The binder, an antibody Fv, covered a surface where a helix and a strand lie close together on a PepSY domain-containing protein from Ferroplasmaceae. This surface and its adjoining loops presented a mixture of hydrophobic, polar and charged side chains. All structures and binding outcomes described here came from computational prediction, not measurement.

Target sequence: MDIQNLKDVKNVCLQNIKDIYGENIQEFTINSIVNNGNTWDVSTEFNFEGYHYTVYISLNSDGEIIKFNQVGKTKIG

Starting design: VH: EVQLVQSGAEVKKPGSSVKVSCKASGGNFYLSAFSWVRQAPGQGLEWMGGIIIAIDLTNYAQKFQGRVTITADESTSTAYMELSSLRSEDTAVYYCARATLSLAYYLDSWGQGTLVTVSS VL: NFMLTQPHSVSESPGKTVTISCTRSSGSIGGYGVYWYQQRPGSAPTTVIYRGDKRPSGVPDRFSGSIDSSSNSASLTISGLKTEDEADYYCQSYGGSYKIIVFGGGTKLTVL

Predicted starting complex, target first:
Amino acid sequence: MDIQNLKDVKNVCLQNIKDIYGENIQEFTINSIVNNGNTWDVSTEFNFEGYHYTVYISLNSDGEIIKFNQVGKTKIG
Amino acid sequence: EVQLVQSGAEVKKPGSSVKVSCKASGGNFYLSAFSWVRQAPGQGLEWMGGIIIAIDLTNYAQKFQGRVTITADESTSTAYMELSSLRSEDTAVYYCARATLSLAYYLDSWGQGTLVTVSS
Amino acid sequence: NFMLTQPHSVSESPGKTVTISCTRSSGSIGGYGVYWYQQRPGSAPTTVIYRGDKRPSGVPDRFSGSIDSSSNSASLTISGLKTEDEADYYCQSYGGSYKIIVFGGGTKLTVL
């Protein structure tokens, strides 16, 4: 999964989130994307199976996760 | 390159428990998921369950729900599988296997296997 | 949940081509990843195909994978068969929001 532009970052990030949590990701939102030369630092939010998650992900140019931090998990409702 | 080294073979009586360890070296343990897969003599591969380290999420195959417990220790880079209430049908080779978070269902590295024999 | 069905055995002569099928019982096979593992006697499995059609480094290009949506199946194709290809082959996929992994029953490849 190569990353060449911002559209690639969004697509790769969503696919990684689906692979980690599950396919039925709802309300997927990217709050920020920062290019730090060799990495893309992404802040995301989404809903999955009754919980709201906030997750920070760093991706390399091949789309691999090099940092992952689930900073929030809050029950919906 | 990730290497997975499992604990040695065990002989157990019916009704007891077994805990198999899987020590990982290389790679990033925190950014990994580990699965446990068993293979009875002459049979196919059977997924038992797995753990995603970064989110401390365990999932178990329904067949093993209630009998299997999968844990991990980040400080020693070791994953564990404990199977309780052992029966003769649990005689098998037990493998640990690793995935990265990016390819969480791709078991890209496998341990050498641990033979567990359950007999009276 | 779902099942992955493979033929129990296949055989073919050296230099020929063999195809091993993997049919998914429910859910679209194209909506989930498919992975293929080779297991030689006495050894742990090793990956020959991931995500349907990709080869890990070191796997010969005579191994290829494909998806057929109309039959809801995946295939592993091995061309230019060598005696060293004699092994058991397992397909694997996943499903649902519980990250359940399922293996096919395995296919014994004999190279005659």

Binder residues are marked HC (heavy chain) or LC (light chain) and numbered sequentially along each chain, not by an antibody scheme. Residues without a chain label belong to the target, where the site comprised N16, D19, I20 and Y21 in the helix, I66 to Q70 in the strand, and loop residues G22, E23 and G63 to I65. Each mutant was made from the current lead and compared with it, beginning with the starting design.

## Mutant 1: LC S97D

LC S97, in CDR-L3, only grazed target F48 and E49. Replacing it with aspartate left predicted affinity about the same, and the mutation was not kept. The aspartate made no steady target contact, and a salt bridge between LC R51 and D19 disappeared, suggesting that neither binder position contributed much.

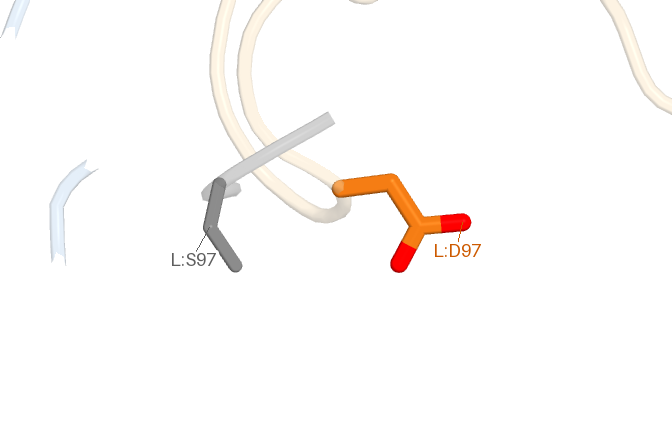
LC S97D with the old binder laid onto the new pose, the old side chain in gray and the new in orange; target residues, blue in close-ups, were too distant to draw here. Throughout, dashed lines are the polar contacts of just the one model drawn; only those that persist from model to model count as bonds in the text.

## Mutant 2: HC Y30R

Arginine replaced HC Y30, a CDR-H1 residue that hydrogen-bonded to the backbone of F68. Computed binding held steady, and the tyrosine stayed. The arginine brushed F68 and N69 without keeping the hydrogen bond, and the LC R51 salt bridge to D19 was again absent. The tyrosine's bond to the strand therefore appeared dispensable.

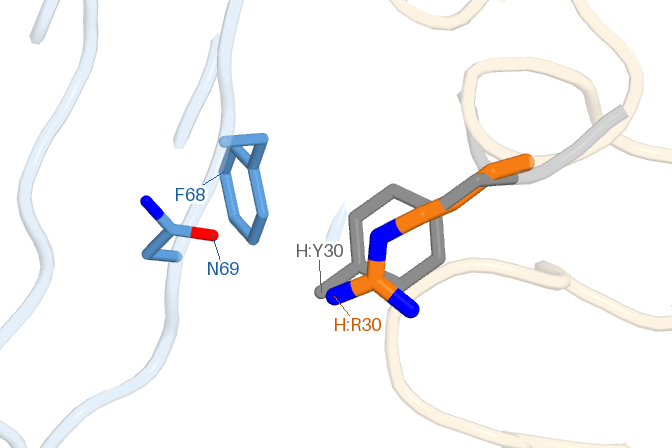
HC Y30R with target F68 and N69.

## Mutant 3: HC L101W

HC L101, in CDR-H3, packed against both I20 on the helix and F68 on the strand. With tryptophan in its place, predicted affinity decreased sharply, and the mutant was discarded. No reliable bound arrangement emerged, so new contacts could not be assigned. The indole ring was probably too large for the space that leucine filled.

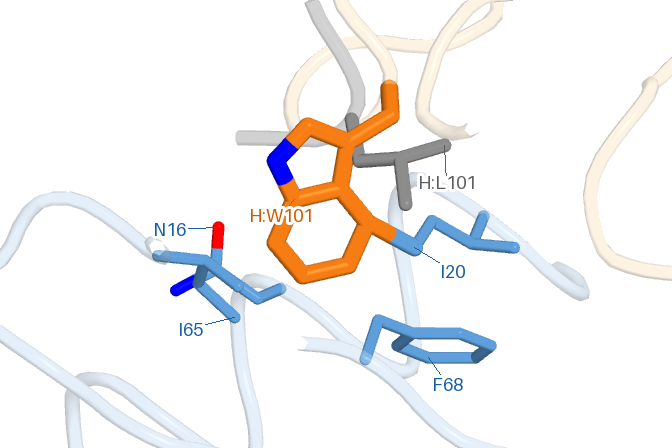
HC L101W with target N16, I20, I65 and F68.

## Mutant 4: HC S102N

The adjacent HC S102, which hydrogen-bonded to N16 and the backbone of I65, was changed to asparagine. There was no appreciable shift in computed binding, and the current lead stood. Asparagine kept the bond to N16 and packed against I65 instead of bonding to its backbone. The position seemed able to accommodate a somewhat larger polar group.

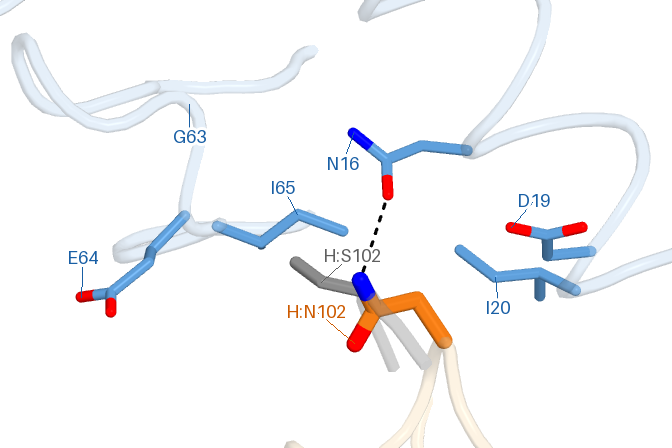
HC S102N with target N16, D19, I20 and G63 to I65.

## Mutant 5: HC Y105F

HC Y105, also in CDR-H3, lay against D19 and hydrogen-bonded to its backbone. Phenylalanine, which lacks the hydroxyl, gave a similar predicted affinity and was not adopted. Its ring still rested on D19 without the hydrogen bond, implying that the hydroxyl added little.

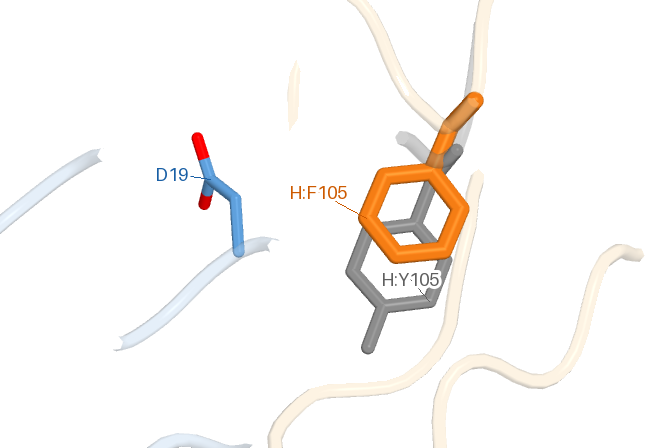
HC Y105F with target D19.

## Mutant 6: LC R51D

This mutation reversed the charge of LC R51, the CDR-L2 residue that formed a salt bridge with D19. Computed binding was essentially unchanged, so the arginine remained. The aspartate had no steady target contact. Meanwhile, LC K99 in CDR-L3 gained a salt bridge with E23 and lost both its hydrogen bond to the D19 backbone and its packing on Y21. Either the original salt bridge was worth little, or this rearrangement offset its loss.

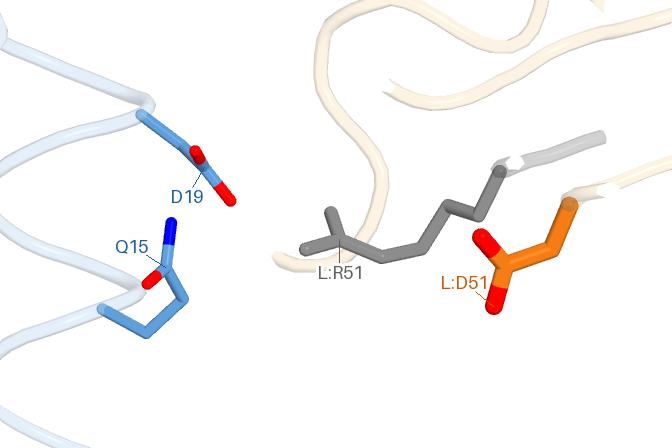
LC R51D with target Q15 and D19.

## Mutant 7: HC Y105V

Valine at HC 105 removed both the tyrosine ring that packed on D19 and the hydroxyl that could bond to its backbone. Predicted affinity stayed level, and the starting design remained the current lead. The valine made no lasting contact with the target, while LC K99 shifted its packing from Y21 to D19. Together with the phenylalanine mutant, this suggested that the interface depended little on HC Y105.

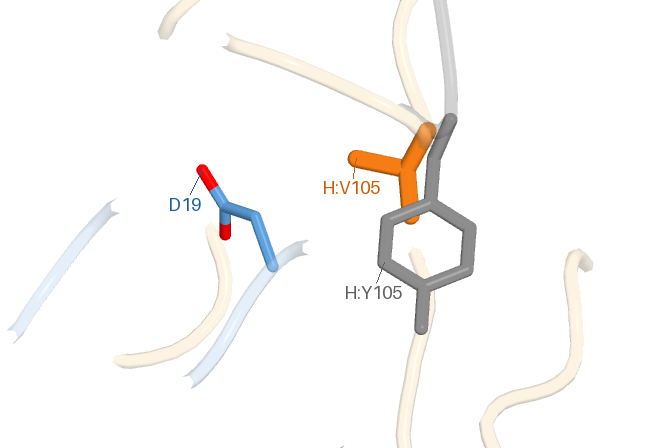
HC Y105V with target D19.

## Mutant 8: LC G31R

LC G31, in CDR-L1, had no steady contact with the target and was replaced by arginine. Computed binding went up, and this mutant became the current lead. The arginine formed salt bridges with D19 and E23, and LC Y94 gained a hydrogen bond to D19, while LC R51 lost its salt bridge to that residue. A long, positively charged side chain probably suited this position because it could reach acidic groups that glycine could not engage.

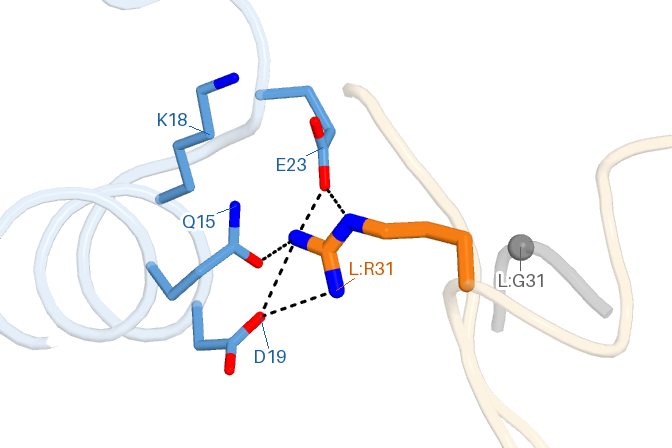
LC G31R with target Q15, K18, D19 and E23, the old binder laid onto the new pose.

## Mutant 9: HC L31Y

In the current lead, HC L31 of CDR-H1 lay along the target strand, touching I66, K67 and F68. Its mutation to tyrosine caused a large decrease in predicted affinity and was rejected. The complex could not be modelled with confidence. A plausible explanation was that the longer, rigid aromatic side chain could not settle against the strand as leucine had.

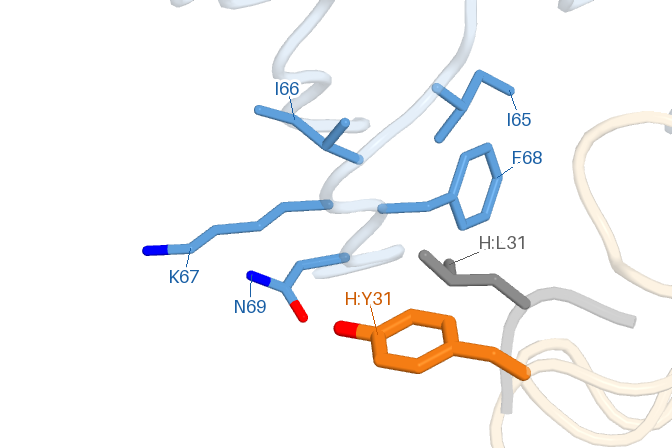
HC L31Y with target I65 to N69.

## Mutant 10: HC L101E

Glutamate was substituted for HC L101, the leucine in contact with I20 and F68. Computed binding went down steeply, and leucine was retained. The prediction gave no dependable placement of the binder, and burying a carboxylate against these nonpolar residues would likely be costly. Alongside the tryptophan result, this pointed to a need for both hydrophobicity and moderate size.

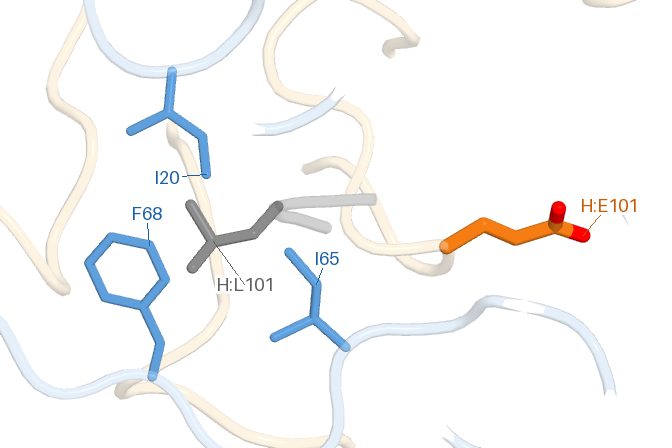
HC L101E laid onto the earlier design's pose, with target I20, I65 and F68.

## Mutant 11: HC S102V

HC S102, which in the current lead hydrogen-bonded to the I65 backbone, was changed to valine. Predicted affinity decreased greatly, and the mutation was dropped. The bound structure was too uncertain for its contacts to be read. Asparagine had given up the same backbone bond without penalty in the starting design, so that loss alone seemed an insufficient explanation. Valine's lack of any polar side-chain group, or its branching close to the backbone, may have been responsible.

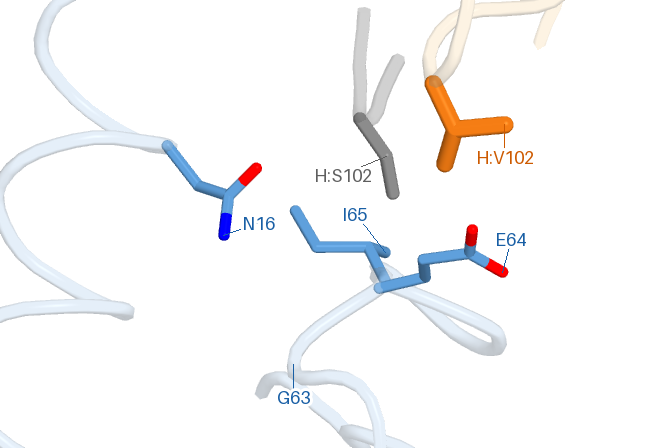
HC S102V with target N16, G63, E64 and I65.

## Mutant 12: HC L57T

HC L57, in CDR-H2, made only glancing contact with I20 and Y21. When the smaller, more polar threonine took its place, predicted affinity increased, and the mutation joined LC G31R in the current lead. The threonine had no steady target contact, and nearby HC I55 stopped packing on Q70. These contacts did not explain the gain.

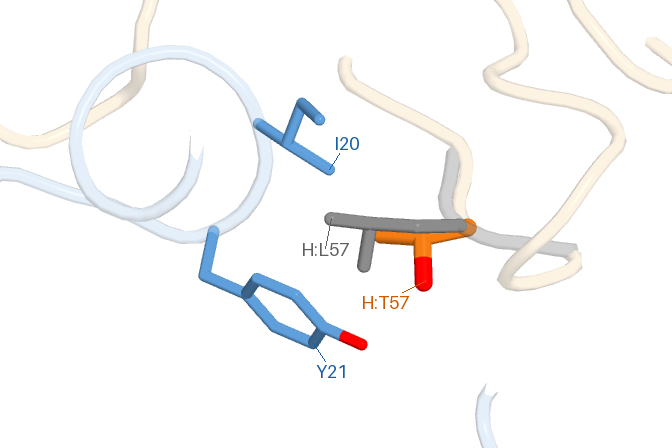
HC L57T with target I20 and Y21.

## Mutant 13: HC I55W

Tryptophan replaced HC I55, a CDR-H2 residue nestled against I20, Y21 and F68. The mutant was set aside because computed binding went down by a wide margin. No trustworthy pose was obtained. As at HC 101, an aliphatic side chain already met both helix and strand, and there was probably no room for a bulky ring system.

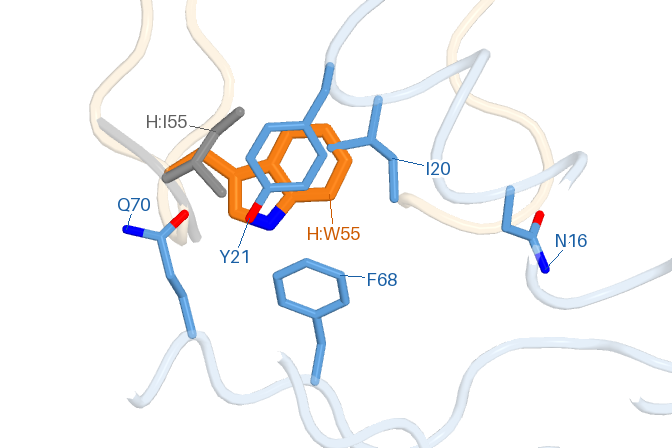
HC I55W laid onto the earlier design's pose, with target N16, I20, Y21, F68 and Q70.

## Mutant 14: HC A104I

HC A104, in CDR-H3, made no consistent contact with the target and was enlarged to isoleucine. Predicted affinity increased, and the mutation was carried into the current lead. The isoleucine packed against D19 and I20, and HC I55 regained its contact with Q70. LC Y94 lost its hydrogen bond to D19, and LC K99 its packing on G22. The added nonpolar bulk likely filled space beside the helix that alanine had left open, outweighing those losses.

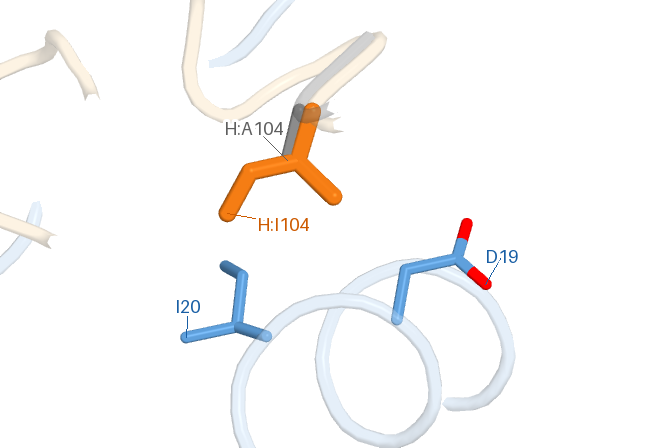
HC A104I with target D19 and I20.

## Mutant 15: HC Y105F

Phenylalanine was tested again at HC 105, now next to HC I104, where the tyrosine still packed on D19 and bonded to its backbone. Computed binding scarcely moved, and the current lead kept its tyrosine. The ring contact survived and the hydrogen bond did not, so the hydroxyl appeared just as dispensable in this background.

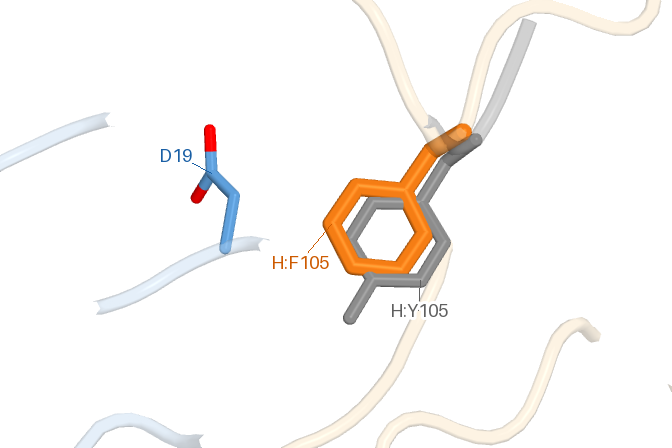
HC Y105F with target D19.

## Mutant 16: HC L31A

HC L31, still packed against I66, K67 and F68, was trimmed to alanine. A large decrease in predicted affinity followed, and the mutation was not retained. Alanine had no steady contact with the strand, and HC Y30 lost its hydrogen bond to the F68 backbone, although HC S102 gained packing on E64. Because that hydrogen bond had seemed dispensable earlier, the missing leucine packing was the likelier cause. With tyrosine also disfavored, the position appeared to need a close fit.

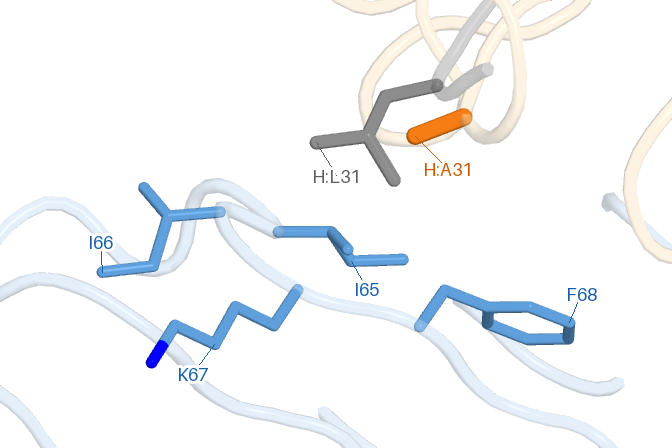
HC L31A with target I65, I66, K67 and F68.

## Mutant 17: HC I55L

HC I55, by now touching I20, Y21, F68 and Q70, was exchanged for its isomer leucine. Computed binding went down, and isoleucine was kept. Leucine preserved the contacts with I20, Y21 and F68 but not Q70, and HC I52 no longer packed on I20. The Q70 contact had also vanished in the favorable HC L57T mutant, so its loss was unlikely to be the whole cause. The different branching may have disturbed how CDR-H2 sat against the helix.

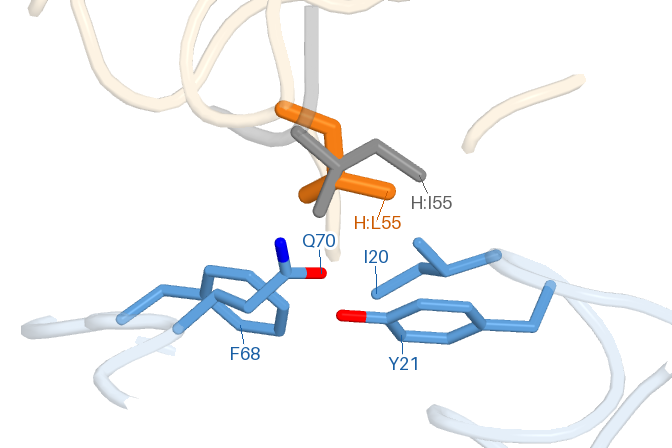
HC I55L with target I20, Y21, F68 and Q70.

## The final design and the target's preferences

The best design of the series combined LC G31R, HC L57T and HC A104I. Its predicted affinity was far higher than that of the starting design, and its interface was modelled with confidence.

Final design: VH: EVQLVQSGAEVKKPGSSVKVSCKASGGNFYLSAFSWVRQAPGQGLEWMGGIIIAIDTTNYAQKFQGRVTITADESTSTAYMELSSLRSEDTAVYYCARATLSLIYYLDSWGQGTLVTVSS VL: NFMLTQPHSVSESPGKTVTISCTRSSGSIGRYGVYWYQQRPGSAPTTVIYRGDKRPSGVPDRFSGSIDSSSNSASLTISGLKTEDEADYYCQSYGGSYKIIVFGGGTKLTVL

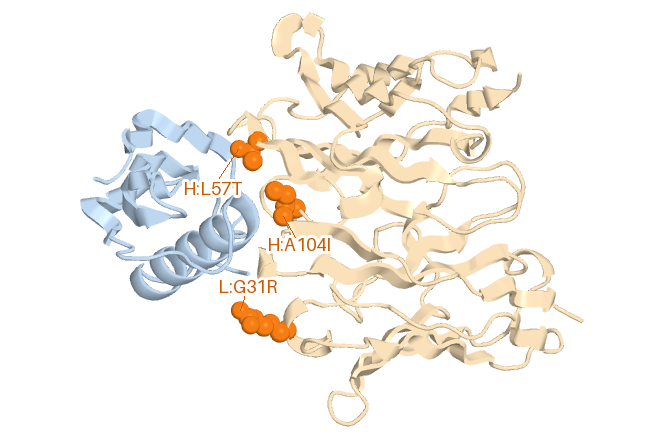
The whole final complex, with the target in pale blue, the binder in pale orange and the side chains of LC G31R, HC L57T and HC A104I as orange spheres.

The predictions favored medium-sized aliphatic side chains over the hydrophobic patch around target I20 and F68. Leucine at HC 31 lay along the strand, leucine at HC 101 and isoleucine at HC 55 spanned helix and strand, and isoleucine at HC 104 extended the packing along the helix. HC I52, HC A54 and LC K99 also contacted the target but were never varied.

Around this core, the predictions favored a small polar residue at HC 102, threonine over leucine at HC 57, and arginine at LC 31 facing the acidic D19 and E23, with the salt bridge to E23 persisting in the final design. HC 30, HC 105, LC 51 and LC 97 tolerated the substitutions tried, even where a hydrogen bond or salt bridge was lost.

For computed binding, the changes to avoid were large aromatics at HC 31, 55 or 101, truncation at HC 31, negative charge at HC 101 and valine at HC 102. At HC 55, shape mattered as well as size, with isoleucine favored even over leucine.